Engineer: The target is the delta subunit of a bacterial methyl-viologen-reducing hydrogenase.

Target sequence: MARIVGFCCNYTAQVPVDVLEKEGVIGEGVIIRRLPCTGRLQVSELLDAFSDGAEAVFVAGCKMETCHNKTGSLRASKRVKYAKSLIEELGMDPQLVEMFFADRGSTADVVEAIKEMEKRTTKRSA

Starting nanobody, numbered sequentially: DVQLVESGGGVVQPGGSLRLSCVASGYTFRGNMSGWYRQAPGKEREKVAHIFSEHNIGYADSAKGRFTISRDESKNTVYLQMNSLRPEDTAAYYCRALRISTLEFYWGQGTLVTVSS

Computed backbone of the complex, before any changes:
Amino acid sequence: MARIVGFCCNYTAQVPVDVLEKEGVIGEGVIIRRLPCTGRLQVSELLDAFSDGAEAVFVAGCKMETCHNKTGSLRASKRVKYAKSLIEELGMDPQLVEMFFADRGSTADVVEAIKEMEKRTTKRSA
Amino acid sequence: DVQLVESGGGVVQPGGSLRLSCVASGYTFRGNMSGWYRQAPGKEREKVAHIFSEHNIGYADSAKGRFTISRDESKNTVYLQMNSLRPEDTAAYYCRALRISTLEFYWGQGTLVTVSS
């Protein structure tokens, strides 16, 4: 089971997580699932990732200003907000699920999201 | 229909131990999220522990180091092992569950724990 699960819009950069792991840029246990549009991502899919063993979950969608599907990233961010409230109600840190907005094709934005989520899980395990 | 049935409560002396069980019907703990809450007389319900998977377990500060949450998927049961019990642990203990597919929360009926000499 993956330690960190990311749901990324197909218009964000395709991040070669296995290469980045080998090079020491990111840790192990990162899985990226690519979607045609993050606006179809349901709250239950975010929670399923946690129940399958993820320690942290994130969504990376297009920035609202440059997104070909402007409402998709907005819908995803609202669903992430709802997921935060549900895990918090059960006593989990709501920061362990997060929404990020990335420039089209920007590998750096997606890698930054991964590193932020790694930081959040490392604090918990300390 | 979903039912969560708690058991294992009782009267115990300070420093003692109890193991609470929550058995579910119409709901499966595997693949879902659950936890334990408690309510002392005259107080609001408060979180005690949660379990989302064997790798995602957490405790309230008052429970850390003394209580252990676990689940047995073959028996569709969640447990709370309570050690080093104190009088302030006296409360009704409730199982709580979230069904991920529907985002619905459920409560059990509760089991009473009394810690006194």
């Amino acid at each position: 089971m993956a330690r960190i699960v990311g749901f990324c819009c197909n218009y964000t950069a395709q991040v070669p997580v296995d290469v980045l792991e080998k090079e020491g840029v990111i840790g192990e246990g990162v899985i990226i699932r690519r979607l045609p549009c993050t606006g179809r991502l349901q709250v239950s899919e975010l929670l399923d990732a946690f129940s399958d063993g993820a320690e942290a979950v994130f969504v990376a969608g297009c920035k609202m200003e440059t997104c070909h599907n402007k409402t998709g990233s907005l819908r995803a961010s609202k669903r992430v907000k709802y997921a935060k409230s549900l895990i918090e109600e059960l006593g989990m840190d709501p920061q362990l699920v997060e929404m990020f907005f990335a420039d089209r094709g920007s590998t750096a934005d997606v890698v930054e999201a991964i590193k932020e989520m790694e930081k959040r899980t490392t604090k918990r395990s300390a | 229909d979903v039912q969560l049935v708690e058991s294992g409560g009782g009267v115990v002396q300070p420093g003692g131990s109890l193991r609470l069980s929550c058995v579910a019907s119409g709901y499966t703990f595997r693949g879902n999220m659950s936890g334990w809450y408690r309510q002392a007389p005259g107080k609001e319900r408060e979180k005690v522990a949660h379990i989302f998977s064997e790798h995602n377990i957490g405790y309230a500060d008052s429970a850390k180091g003394r209580f252990t949450i676990s689940r047995d998927e073959s028996k569709n049961t969640v447990y709370l092992q309570m050690n080093s019990l104190r009088p302030e642990d006296t409360a009704a203990y409730y199982c709580r569950a979230l069904r991920i597919s529907t985002l619905e929360f459920y409560w059990g009926q509760g089991t009473l724990v009394t810690v006194s000499s």

Analyst: All structures and binding outcomes here are computed rather than measured.

Engineer: The first candidate combines H55R in CDR2 with F105P in CDR3. H55 grazes the target's G53 and E55, while F105 rests on its L86, E89 and L90. Is the pair neutral for binding?

Analyst: No, it's predicted to be highly detrimental. R55 reaches the target's M1 and G53, but P105 has no stable contact. Losing the ring over those leucines may be the cost, though the substitutions aren't separated.

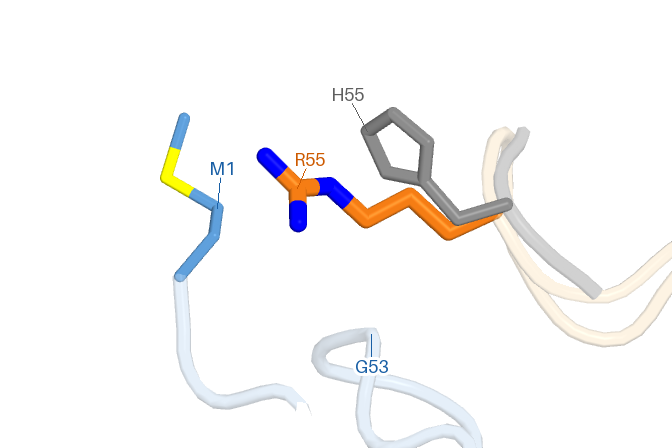
H55R beside the target's M1 and G53, with the old side chain gray, the new one orange and target residues blue. Dashes in these pictures mark polar contacts in a single prediction; a bond that most other predictions lack is treated as absent in the text.

Engineer: Should N56R in CDR2 and L103Y in CDR3 go into affinity maturation? N56 touches the target's M92, and L103 its V43 and Y82.

Analyst: No, together they undermine predicted binding. R56 leaves M92 for a salt bridge with the target's E55 and a hydrogen bond to its A54 backbone. Y103 hydrogen-bonds to the target's S44 backbone. Burying polar groups costs them their water, which may outweigh these bonds. We keep the starting design.

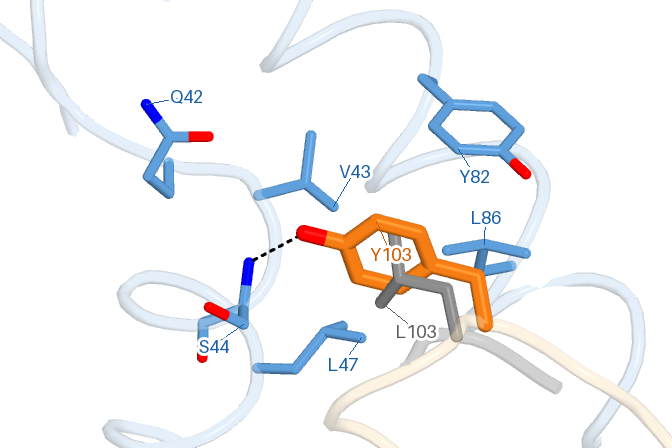
L103Y with the target's V43, S44, L47, Y82 and L86.

Engineer: Next are N56L and F105L, replacing the residues on the target's M92 and its L86, E89 and L90. Is my colleague right that this candidate binds more poorly?

Analyst: No, it's predicted to bind more strongly and becomes the best design so far. L56 touches the target's F50 as well as M92, and L105 keeps the phenylalanine's partners. Leucine plausibly suits both nonpolar patches, but neither substitution can take sole credit.

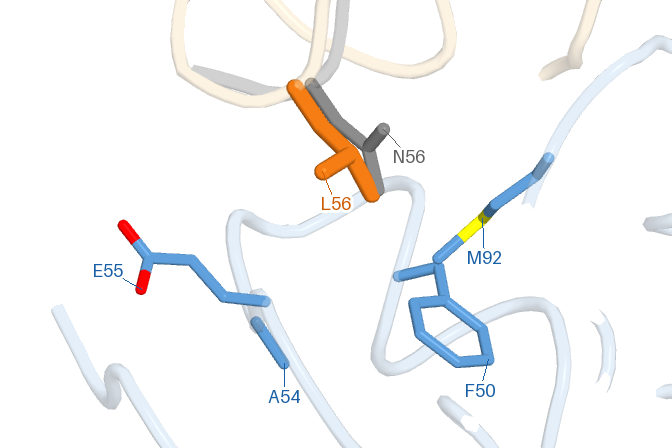
N56L with the target's F50, A54, E55 and M92.

Engineer: Describe the change in affinity from S53E with L56F. In CDR2, S53 touches the target's S51, and L56 its F50 and M92.

Analyst: Predicted affinity falls sharply, and no reliable complex emerges. Glutamate might be repelled by the target's acidic D52 and E55, or phenylalanine might be too bulky.

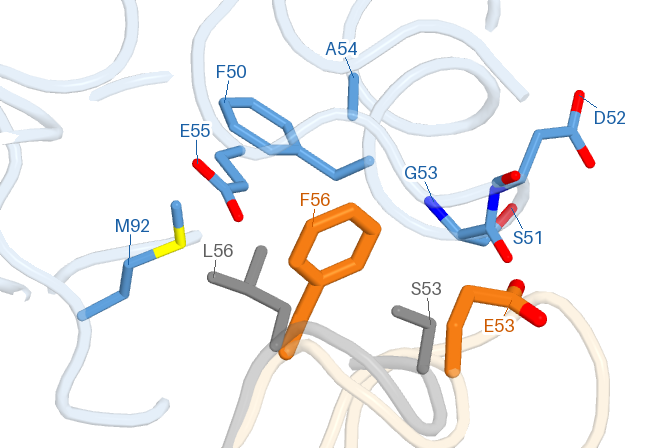
S53E and L56F laid onto the earlier pose, near the target's F50, S51, D52, E55 and M92.

Engineer: Is M33L neutral? This CDR1 methionine lies against the target's L47, F50 and L90.

Analyst: No, it's predicted to be beneficial, and it joins the best design so far. L33 meets the target's I87, L90 and M92. The binder's F52 shifts onto the target's L47 and S51, and the binder's G31 backbone hydrogen-bonds to that serine. Leucine, less flexible than methionine, may seat this hydrophobic cluster better.

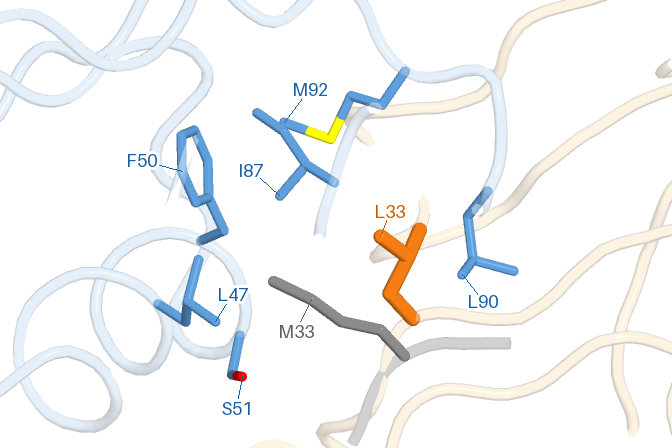
M33L among the target's L47, F50, S51, I87, L90 and M92.

Engineer: Should L105R go into maturation? L105 now touches only the target's E89.

Analyst: No, it severely undermines predicted binding, leaving no trustworthy pose. A nearby glutamate makes arginine look attractive, but the target's L86 and L90 flank it and probably favor a nonpolar neighbor.

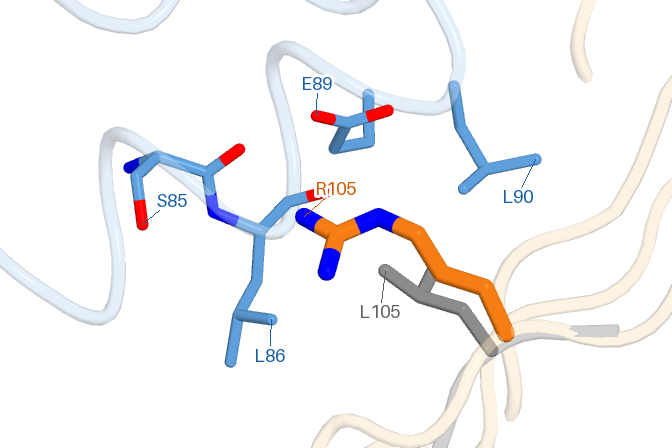
L105R laid onto the earlier pose, near the target's L86, E89 and L90.

Engineer: In CDR2, F52 covers the target's L47, F50, S51 and M92, while S53 brushes its F50 and G53. Does F52L with S53T bind more poorly, as my colleague expects?

Analyst: Yes, the predictions show a large loss. L52 retains only the target's F50 and M92, and T53 remains marginal. The smaller side chain probably covers too little of the patch, although threonine may contribute.

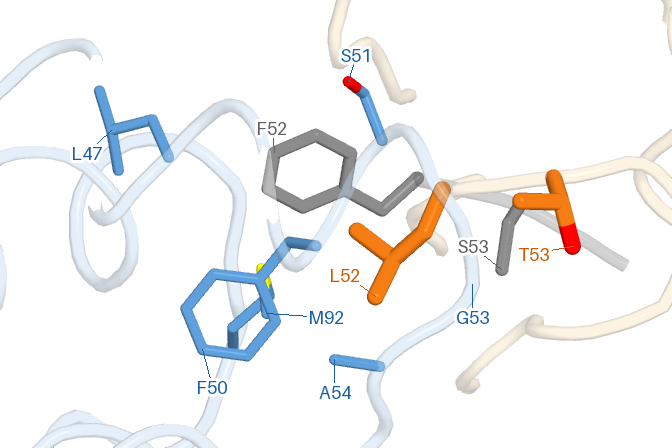
F52L and S53T with the target's L47, F50, S51, G53 and M92.

Engineer: What does N32Q do to affinity? N32, in CDR1, has no lasting target contact.

Analyst: Predicted affinity holds steady. Q32 makes no lasting contact either, so the longer amide presumably has little to act on. We keep N32.

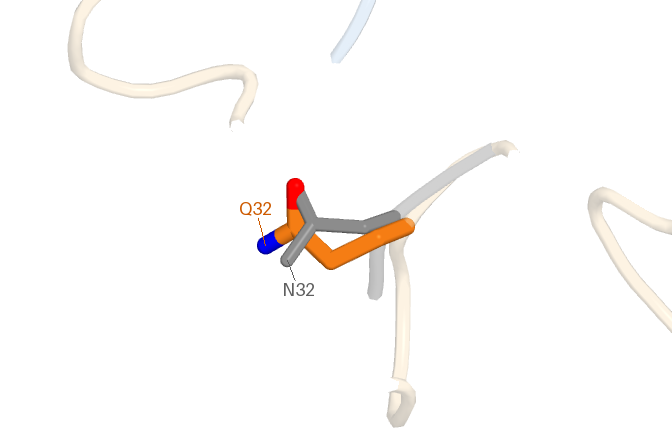
N32Q, with no target residue close enough to be drawn.

Engineer: Is the reversion L56N neutral? L56 sits on the target's F50 and M92.

Analyst: Yes, about neutral in the predictions. N56 trades those contacts for a hydrogen bond to the target's A54 backbone, which may compensate. This hints that F105L mattered more in the earlier pair, though position 33 has changed since. L56 stays.

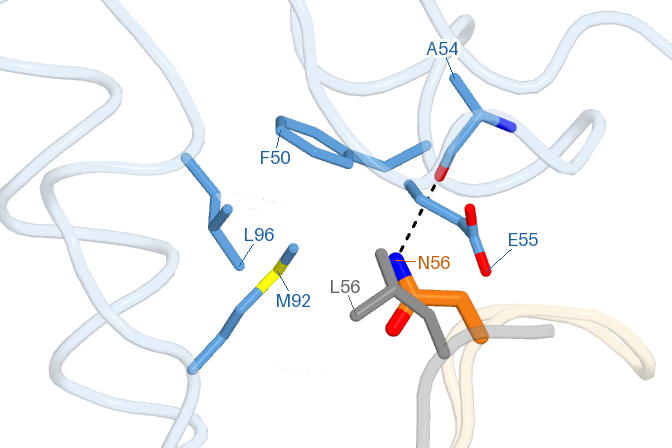
L56N with the target's F50, A54, E55, M92 and L96.

Engineer: Should L33S go forward with L98V and S101N in CDR3? L33 contacts the target's I87, L90 and M92, L98 its L86, and S101 just skims its S44.

Analyst: No, predicted binding suffers badly, with no dependable pose. Shortening two leucines probably strips away hydrophobic packing, but the three effects can't be told apart.

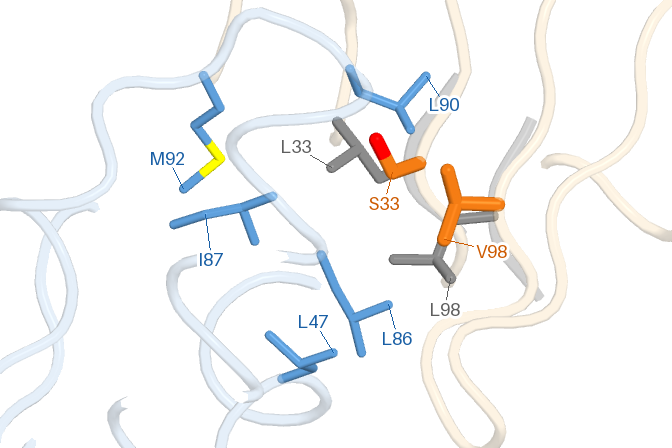
L33S and L98V laid onto the earlier pose, near the target's L47, L86, I87, L90 and M92.

Engineer: My colleague thinks L105Q, replacing the leucine against the target's E89, weakens binding. Is that true?

Analyst: Yes, by a wide predicted margin, and the complex can't be placed with confidence. Glutamine is uncharged, so arginine's charge was probably not the whole problem. Polarity itself seems unwelcome here.

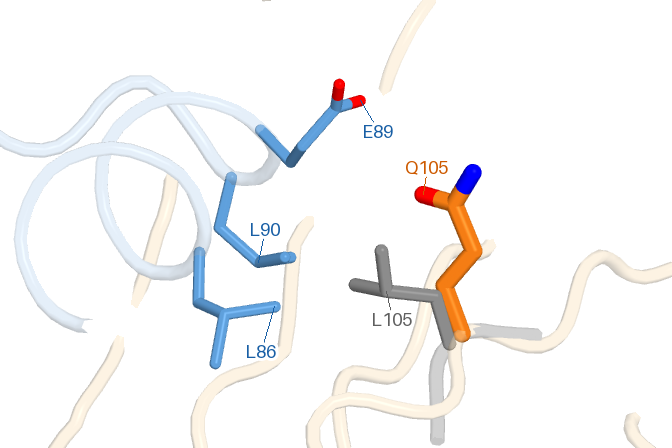
L105Q laid onto the earlier pose, near the target's L86, E89 and L90.

Engineer: Describe the effect of L56W with L105K. L56 touches the target's F50 and M92, and L105 its E89.

Analyst: Predicted affinity drops steeply, without a credible pose. Lysine fits the pattern of polar residues faring poorly at 105, so this says little about whether tryptophan fits at 56.

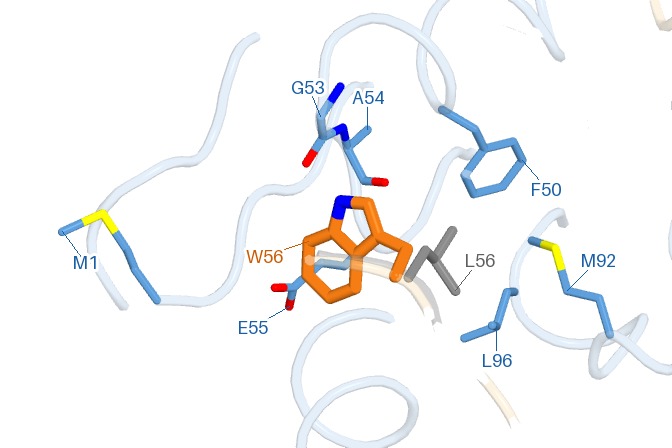
L56W laid onto the earlier pose, near the target's F50, G53, A54, E55 and M92.

Engineer: Is L98F neutral? That CDR3 leucine leans on the target's L86.

Analyst: No, it's predicted to be very damaging, and no convincing complex forms. Both residues are hydrophobic, so shape is the likely issue: a rigid ring may not fit among the target's L47, L86 and L90.

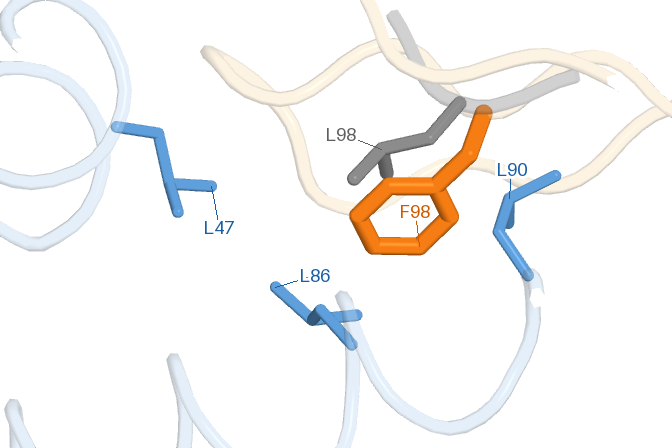
L98F laid onto the earlier pose, near the target's L47, L86 and L90.

Engineer: Should F52Y, S53G and L105Y enter maturation? F52 spans the target's L47, F50, S51 and M92, S53 is just within reach of its F50 and G53, and L105 meets its E89.

Analyst: No, they greatly weaken predicted binding and leave the pose uncertain. Either tyrosine could push a hydroxyl into nonpolar surroundings, and glycine could loosen CDR2.

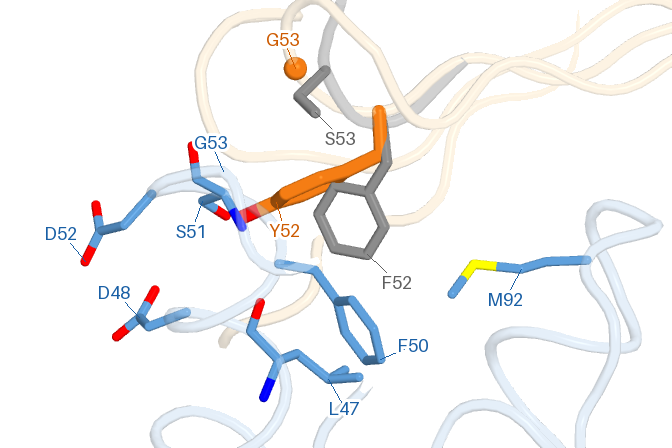
F52Y and S53G laid onto the earlier pose, near the target's L47, F50, S51, G53 and M92.

Engineer: Is my colleague right that L33V binds more poorly? L33 reaches the target's I87, L90 and M92.

Analyst: Yes, much more poorly in the predictions. V33 keeps only L90, and the binder's F52 loses the target's L47 and S51. Valine is one carbon shorter and branches nearer the backbone, so it probably can't fill the space.

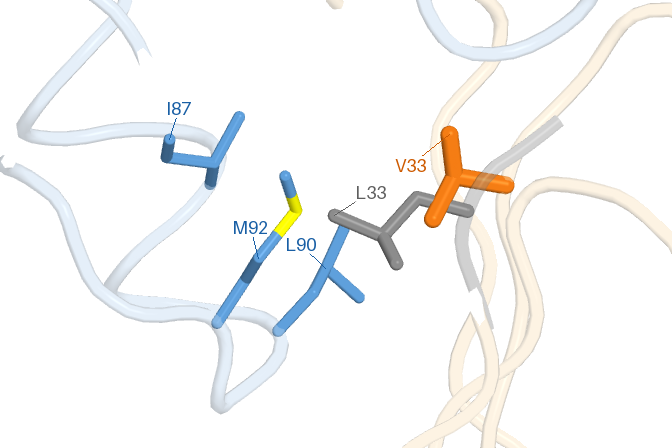
L33V with the target's I87, L90 and M92.

Engineer: How does affinity respond to F52V with L105R? F52 lies across the target's L47, F50, S51 and M92, and L105 against its E89.

Analyst: Predicted affinity falls a long way. V52 holds only F50 and M92, and the binder's G31 loses its hydrogen bond. R105 does form a salt bridge with the target's E89, but that doesn't rescue the candidate. Since L105R already fares badly alone, valine's share is unclear.

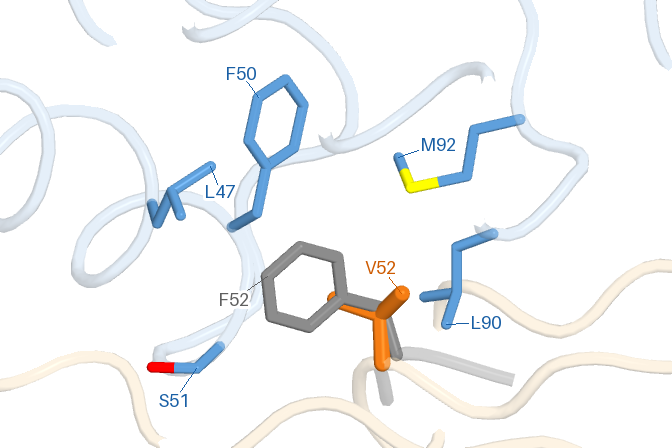
F52V with the target's L47, F50, S51, L90 and M92.

Engineer: Are N32Q, H50P and H55Y neutral together? N32 has no stable contact. In CDR2, H50 touches the target's G91 and M92, and H55 its E55.

Analyst: No, they're predicted to be beneficial and are carried forward. P50 adds the target's L90 to the histidine's partners, Y55 lies on its M1 and G53, and Q32 only grazes its S51. The binder's framework Y37 moves its hydrogen bond from the target's E89 backbone to that of L90. N32Q was neutral alone, so the gain probably comes from CDR2, perhaps from proline's nonpolar ring fitting against the target's L90 to M92 loop.

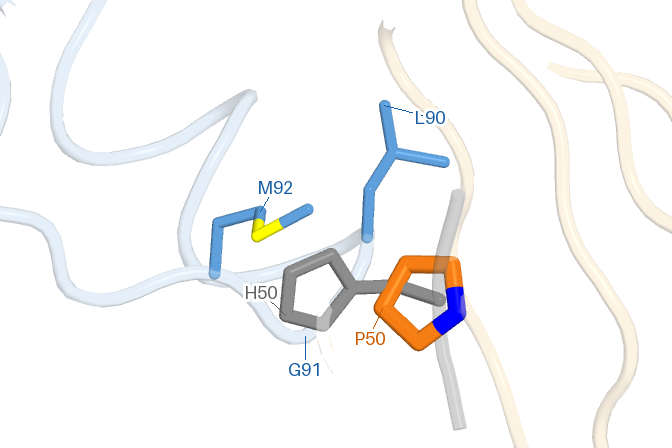
H50P against the target's L90, G91 and M92.

Engineer: Which design is best overall?

Analyst: This last candidate, predicted to bind far better than the start, with a confidently modelled interface. It carries N32Q, M33L, H50P, H55Y, N56L and F105L.

Final sequence: DVQLVESGGGVVQPGGSLRLSCVASGYTFRGQLSGWYRQAPGKEREKVAPIFSEYLIGYADSAKGRFTISRDESKNTVYLQMNSLRPEDTAAYYCRALRISTLELYWGQGTLVTVSS

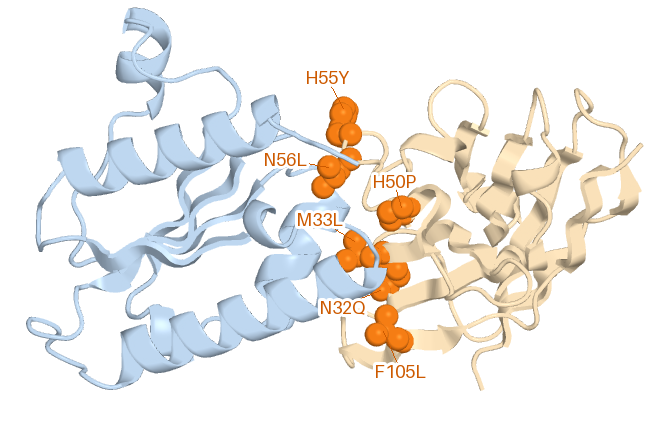
The final complex, with the target pale blue, the binder pale orange and side chains that differ from the start as orange spheres.

Engineer: What does this target want from a binder?

Analyst: The predictions favor closely fitted hydrophobic side chains over the target's L47, F50, L86, I87, L90 and M92. On the binder, that means leucine at 33, 98 and 105 and phenylalanine at 52, with I100 and L103 extending along the target's V43 to D48 helix. P50 and Y55 are favored as a pair, while 56 accepts leucine or asparagine and 32 either amide.

The modelled polar anchors are the binder's R96, salt-bridged to the target's E89, and its G31, Y37 and K47, hydrogen-bonded to the target's S51, L90 and G91 respectively.

The predictions argue most clearly against polar or charged residues at 105, a shorter side chain at 33 and an aromatic ring at 98. Replacing F52 also looks risky, although it is only ever changed alongside other positions. Neither candidate that shows a new salt bridge improves, so the predictions favor preserving the hydrophobic fit over adding charge.